# A minibinder along the strand edge of a bacterial sugar-phosphate isomerase

The binder covers an exposed β-strand and the helices on either side of it in a bacterial sugar-phosphate isomerase of the RpiB/LacA/LacB family. This surface is largely hydrophobic, with charged residues around its rim.

Target sequence: MLNDSEVSVKPVAIHDEMAGIIQRDECRLGIYICGTGIGFTCQINKHWGIRAVAVTNPYSAKRARLSNNAQVIGLGCRVNDLEYSKMIVDAWLDNPFDFTTARENSKKNLLEAERNDNALLVKPADVRWNMGFRPDDEKSEG

Starting binder: MSISDGDKVEIRIRNKDGEIIEVISLSSSKSKIEIILSEDKLSVRVYLKNGQSIVILVPGNFEEAHNKVLELGMSILKSSS

The binder's strand 5 pairs backbone to backbone with the target from Arg28 to Ile33. On one side, binder strand 4 lies against target Ile14, Glu17, Ile21 and Cys27. On the other, the binder's helix covers target Leu82, Lys86, Val89 and Leu93, while the loop before it reaches target Cys34 and Gly35.

All structures and effects on binding here are a model's predictions, presumably reasonable but never measured. Each mutant is compared with the parent sequence, meaning the best design so far, and every substitution is in the binder.

## The paired strand and its neighbours

The first mutant combines lysine 41 to asparagine, glutamine 52 to lysine and isoleucine 54 to leucine, and is expected to be a much weaker binder. Asn41 trades a salt bridge with target Glu17 for a hydrogen bond. Leu54 still touches target Leu29 and Ile31, and Lys52 finds no steady partner. The lost charge pair may matter, though a change of shape at 54 could too.

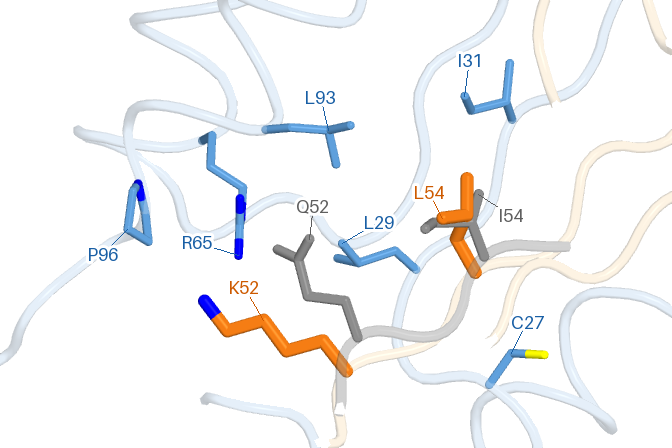
Isoleucine 54 to leucine and glutamine 52 to lysine near target Leu29, Ile31 and Leu93, with old side chains gray, new ones orange and target residues blue. Each close-up shows one of several predicted models, with close polar atoms joined by dashes; the discussion ignores those that don't recur across predictions.

With tyrosine 47 to phenylalanine and glutamate 71 to glutamine, predicted binding is essentially unchanged. Phe47 keeps the contact with target Cys27, and Gln71 the one with target Leu82, so neither the hydroxyl nor the charge seems necessary. The parent sequence stays.

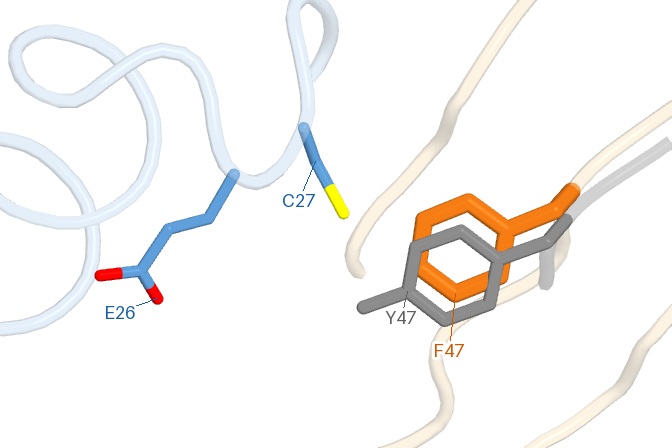
Tyrosine 47 to phenylalanine beside target Glu26 and Cys27.

Leucine 57 to methionine with serine 79 to lysine is expected to enhance affinity. Met57 retains the backbone pairing and the contacts with target Ile14 and Met18, and its longer, flexible chain also reaches Glu17. Where Ser79 only grazed target Asp90, Lys79 lies against Asp90 and Leu93 and forms salt bridges to Asp90 and Asp94. Either gain could be responsible, and both substitutions enter the parent sequence.

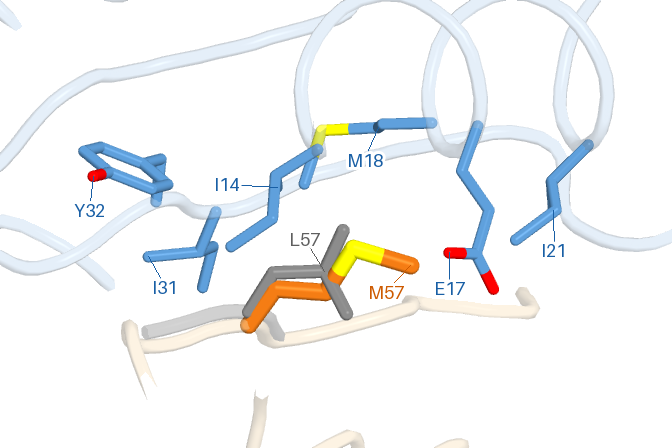
Leucine 57 to methionine among target Ile14, Glu17, Met18 and Ile21.

The modelled interface deteriorates with tyrosine 47 to histidine and serine 53 to glutamine. The smaller, more polar His47 slips off target Cys27. Gln53 loses the serine's side-chain hydrogen bond to the backbone of target Arg28, along with the main-chain bond to Leu29, suggesting that this end of the pairing frays.

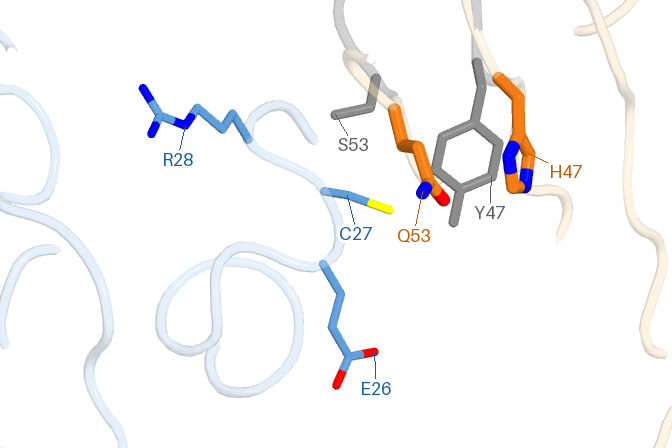
Serine 53 to glutamine and tyrosine 47 to histidine by target Glu26, Cys27 and Arg28.

Isoleucine 54 to phenylalanine, together with phenylalanine 62 to lysine, is predicted to destabilize the complex severely. Phe54 still meets target Leu29 and Leu93 but gives up Ile31, while Lys62 abandons the ring's seat on target Cys34 and Gly35. Lost nonpolar packing at either site is a plausible cause.

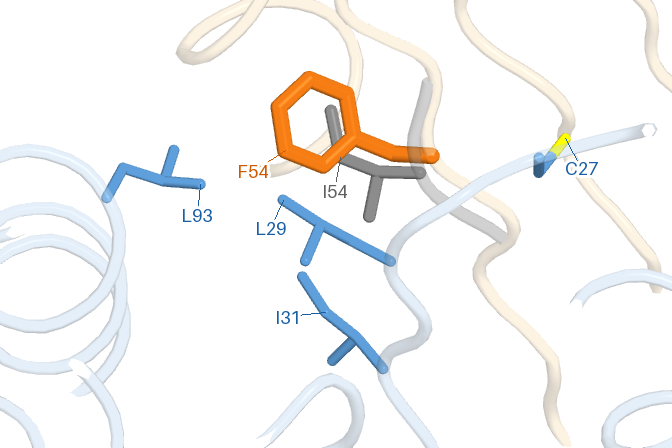
Isoleucine 54 to phenylalanine near target Leu29, Ile31 and Leu93.

Pairing arginine 45 to valine with methionine 57 to arginine is expected to reduce affinity drastically. The binder can no longer be placed reliably, so new contacts cannot be read. Valine may be too short to replace Arg45 against target Ile21 and Cys27, and it cannot bridge to Glu26. Arg57 would bring charge to the hydrophobic patch at target Ile14 and Met18.

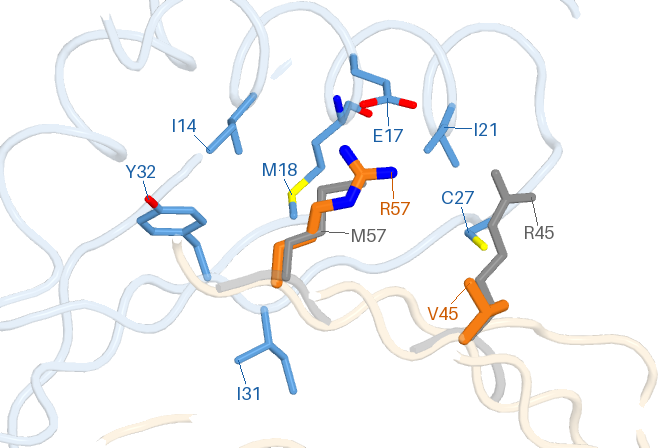
Methionine 57 to arginine and arginine 45 to valine, with target Ile14, Met18, Ile21 and Cys27.

Predicted binding falls steeply for valine 55 to isoleucine plus phenylalanine 62 to glutamate. Ile55 preserves the backbone pairing but, despite its extra carbon, loses target Met18. Glu62 leaves target Cys34 and Gly35 and forms a salt bridge with Arg78, which apparently does not make up for the mutant's losses.

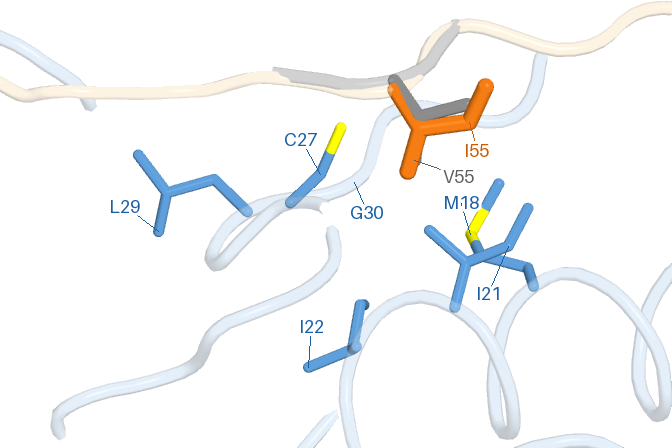
Valine 55 to isoleucine beside target Met18, Ile21 and Cys27.

## The helix, its approach loop and strand 4

A mutant carrying arginine 45 to glutamate, lysine 68 to arginine and serine 75 to aspartate is expected to be a weaker binder. Glu45 keeps target Cys27 but loses Ile21 and the salt bridge to Glu26, and Asp75 sits close to the like-charged target Asp90. Arg68, by contrast, adds contacts with target Cys77 and Asp81 and a hydrogen bond to Ser85. The new acids are thus the likelier culprits.

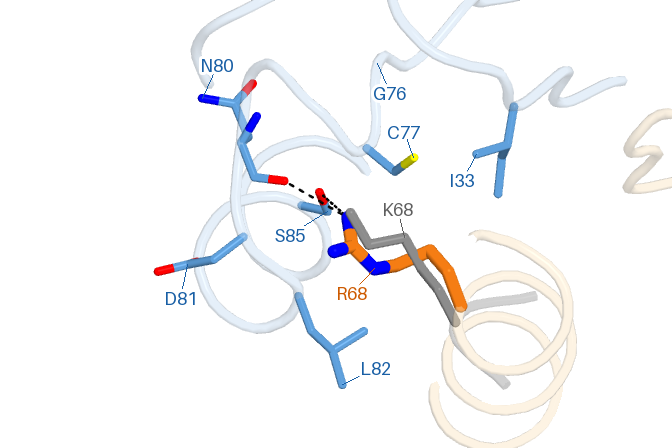
Lysine 68 to arginine among target Cys77, Asn80, Asp81 and Ser85.

Lysine 41 to arginine with phenylalanine 62 to proline is predicted to destabilize the complex. Arg41 keeps the salt bridge to target Glu17 and adds a hydrogen bond to the backbone of Val12. Pro62 makes no lasting contact, and binder Ala65 comes off target Cys77, pointing to the loop as the probable weakness.

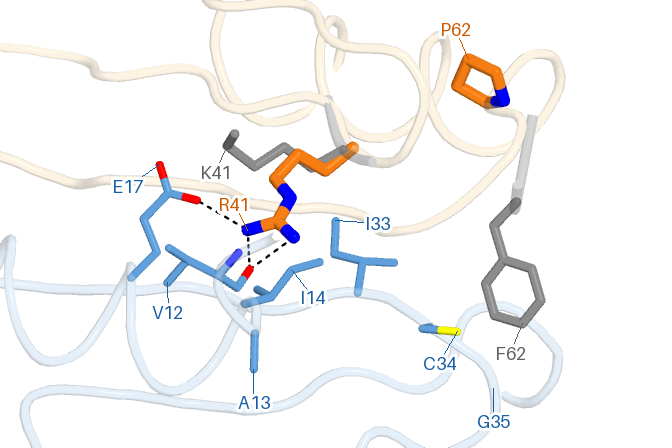
Lysine 41 to arginine and phenylalanine 62 to proline, with target Val12, Glu17, Cys34 and Gly35.

The modelled interface deteriorates sharply on changing alanine 65 to isoleucine, glutamate 71 to lysine and leucine 72 to phenylalanine. Phe72 reaches target Ile33 and Leu75 but leaves Lys86, while Ile65 and Lys71 now only brush target Cys77 and Leu82, respectively. Binder Lys68, Val69 and Ile76 also lose contacts, as though the ring were wedging the helix out of position.

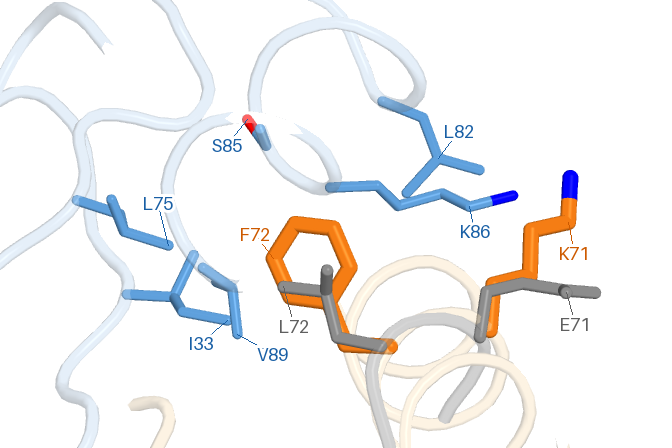
Leucine 72 to phenylalanine and glutamate 71 to lysine near target Ile33, Leu75, Leu82 and Lys86.

Arginine 45 to tyrosine with alanine 65 to isoleucine leaves predicted binding about the same, and neither is kept. Tyr45 covers target Ile21 and Cys27 without the salt bridge to Glu26, so packing may matter more than charge there. Ile65 now touches target Ile33 as well as Cys77, making it an unlikely sole cause of the previous mutant's decline.

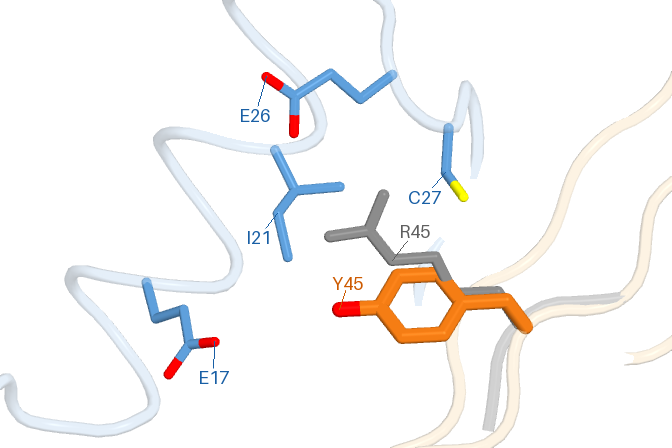
Arginine 45 to tyrosine by target Ile21, Glu26 and Cys27.

Together, tyrosine 47 to threonine, alanine 65 to methionine and lysine 68 to glutamate are expected to reduce affinity greatly. Thr47 falls short of target Cys27, whereas Met65 stays on Cys77. Glu68 loses target Ile33 and the hydrogen bond to the Asn80 backbone, consistent with a carboxylate being unable to donate to a carbonyl.

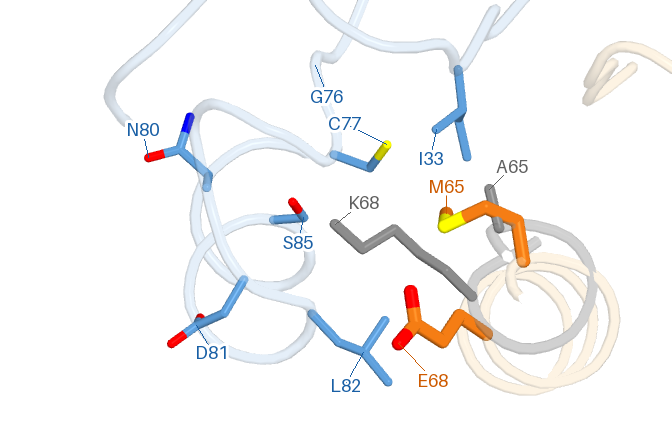
Lysine 68 to glutamate and alanine 65 to methionine near target Ile33, Cys77 and Asn80.

## Where strand 5 and the helix meet the target

For isoleucine 56 to tyrosine, methionine 57 to serine and phenylalanine 62 to leucine, predicted binding is greatly reduced. No dependable arrangement of the complex emerges. Tyrosine might crowd the spot where Ile56 meets target Ile31, and the smaller residues would cover less of target Ile14, Met18 and Cys34.

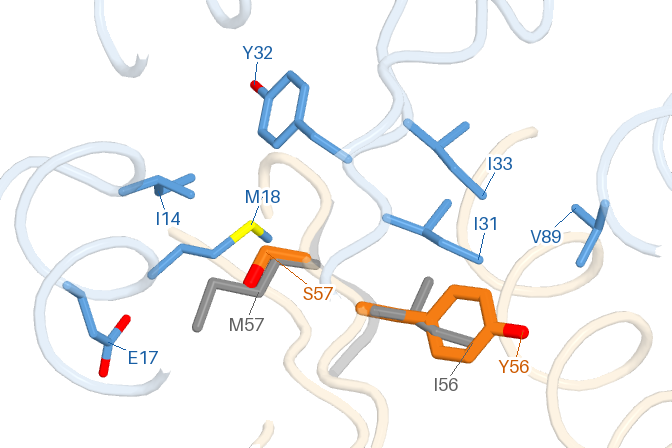
Methionine 57 to serine and isoleucine 56 to tyrosine, with target Ile14, Met18, Ile31 and Ile33.

Aspartate 40 to glutamate with leucine 72 to phenylalanine is expected to give a far weaker binder. Position 40 hardly meets the target before or after, which casts suspicion on Phe72. The ring again reaches target Ile33 and Leu75, while binder Ser75 loses target Lys86 and binder Ile54 loses target Leu93. The extra bulk seems to cost fit nearby.

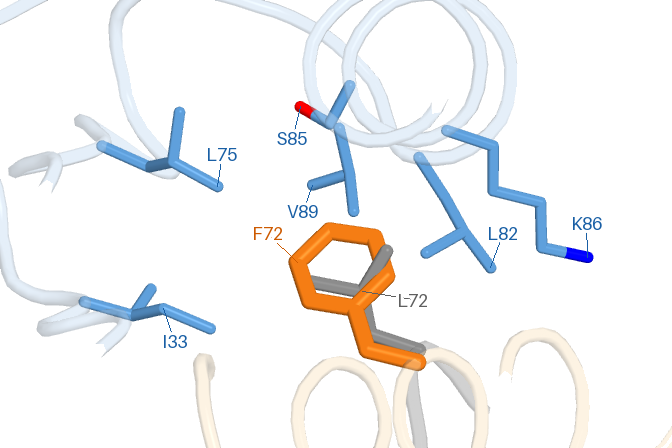
Leucine 72 to phenylalanine among target Ile33, Leu75, Leu82 and Ser85.

Combining isoleucine 56 to proline, lysine 68 to threonine and isoleucine 76 to phenylalanine is predicted to destabilize the complex profoundly. The binder's position becomes uncertain, leaving only chemistry to go on. Proline could distort the paired strand, threonine probably cannot reach target Asn80, and phenylalanine may not fit where Ile76 meets target Val89 and Leu93.

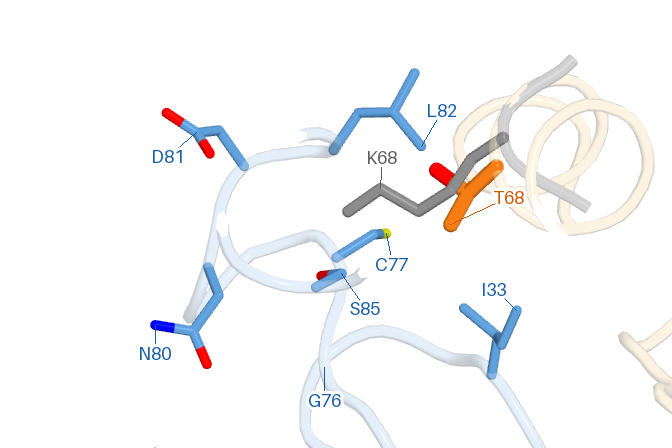
Lysine 68 to threonine near target Ile33, Asn80 and Leu82.

With lysine 41 to glutamate, isoleucine 54 to tyrosine and isoleucine 56 to phenylalanine, the modelled interface deteriorates so badly that no trustworthy complex remains. Glu41 would face its former partner, target Glu17, with a like charge. The rings may also overfill the space over target Leu29 and Ile31.

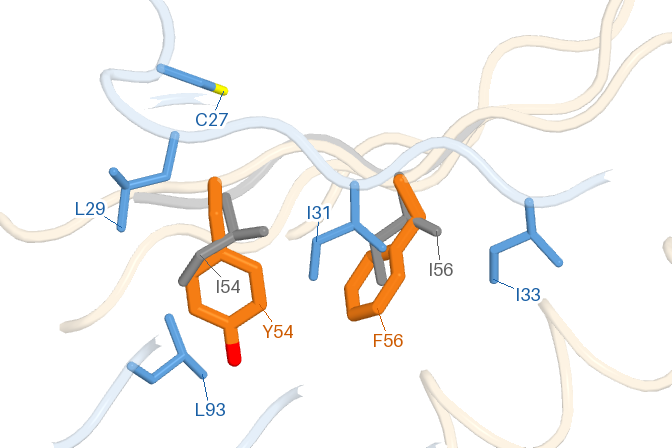
Isoleucine 54 to tyrosine and isoleucine 56 to phenylalanine over target Leu29, Ile31 and Ile33.

Isoleucine 36 to lysine, methionine 57 to lysine and methionine 74 to leucine are together expected to reduce affinity markedly. Lys57 keeps target Ile14 and Met18 and even bridges to Glu17, though binder Lys41 loses target Ile14. Positions 36 and 74 stay off the interface, and the contacts do not explain so large a drop. Partly burying a charge, or disturbing the binder's own fold, may contribute.

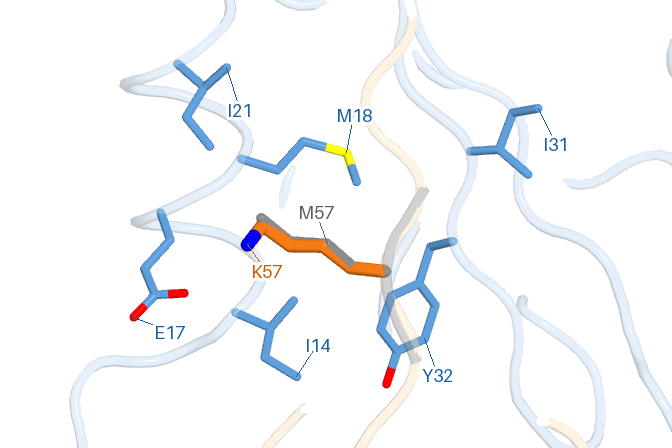
Methionine 57 to lysine among target Ile14, Glu17 and Met18.

Arginine 45 to tryptophan, lysine 68 to arginine and valine 69 to alanine yield what is expected to be a stronger binder. Trp45 covers target Ile21 and Cys27, forgoing the Glu26 salt bridge. Arg68 keeps its bond to target Asn80 and again adds Cys77, Asp81 and a hydrogen bond to Ser85. Ala69 largely withdraws from target Ile33, which binder Ile56 now touches, while binder Val55 loses target Met18 and Ile21. No substitution can be credited alone, and all three are kept.

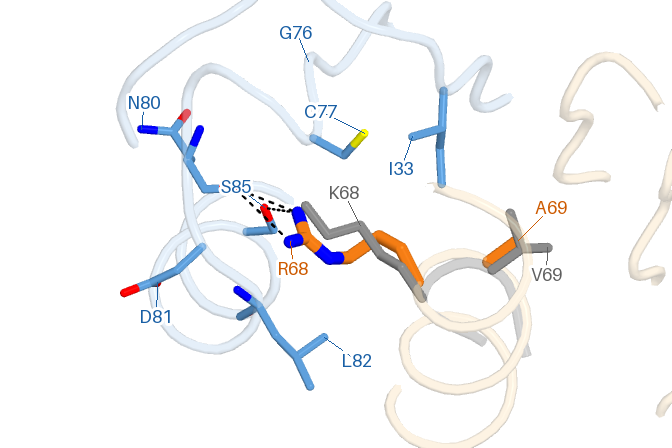
Lysine 68 to arginine and valine 69 to alanine near target Ile33, Cys77, Asn80 and Ser85.

## What this surface asks of a binder

The best design carries Trp45, Met57, Arg68, Ala69 and Lys79. Its interface is modelled with confidence, and it is expected to be a much stronger binder than the starting design.

Final binder: MSISDGDKVEIRIRNKDGEIIEVISLSSSKSKIEIILSEDKLSVWVYLKNGQSIVIMVPGNFEEAHNRALELGMSILKKSS

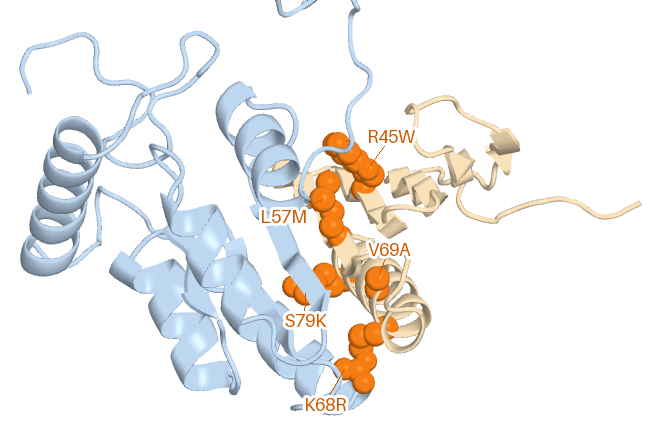
The final complex, with the target pale blue, the binder pale orange and side chains that differ from the start as orange spheres.

Since substitutions always come in groups, preferences at single positions are inferences. The predictions favor an intact backbone pairing along binder residues 53 to 57, with serine at 53, the β-branched Ile54, Val55 and Ile56, and an uncharged, hydrophobic residue such as methionine at 57. Beside this strand, they favor a large side chain at 45 over target Ile21 and Cys27, tyrosine or phenylalanine at 47, and Phe62 on target Cys34 and Gly35. On the helix, they favor aliphatic Leu72 and Ile76, and a long hydrogen-bond donor at 68 reaching target Asn80.

Positive charge is favored at the rim, with binder Lys41 facing target Glu17 and binder Lys79 facing target Asp94. The predictions argue against acids at 41, 45, 68 and 75, aromatic rings at 54, 56 and 72, proline in the paired strand, and trading hydrophobic packing at 57 or 62 for a salt bridge.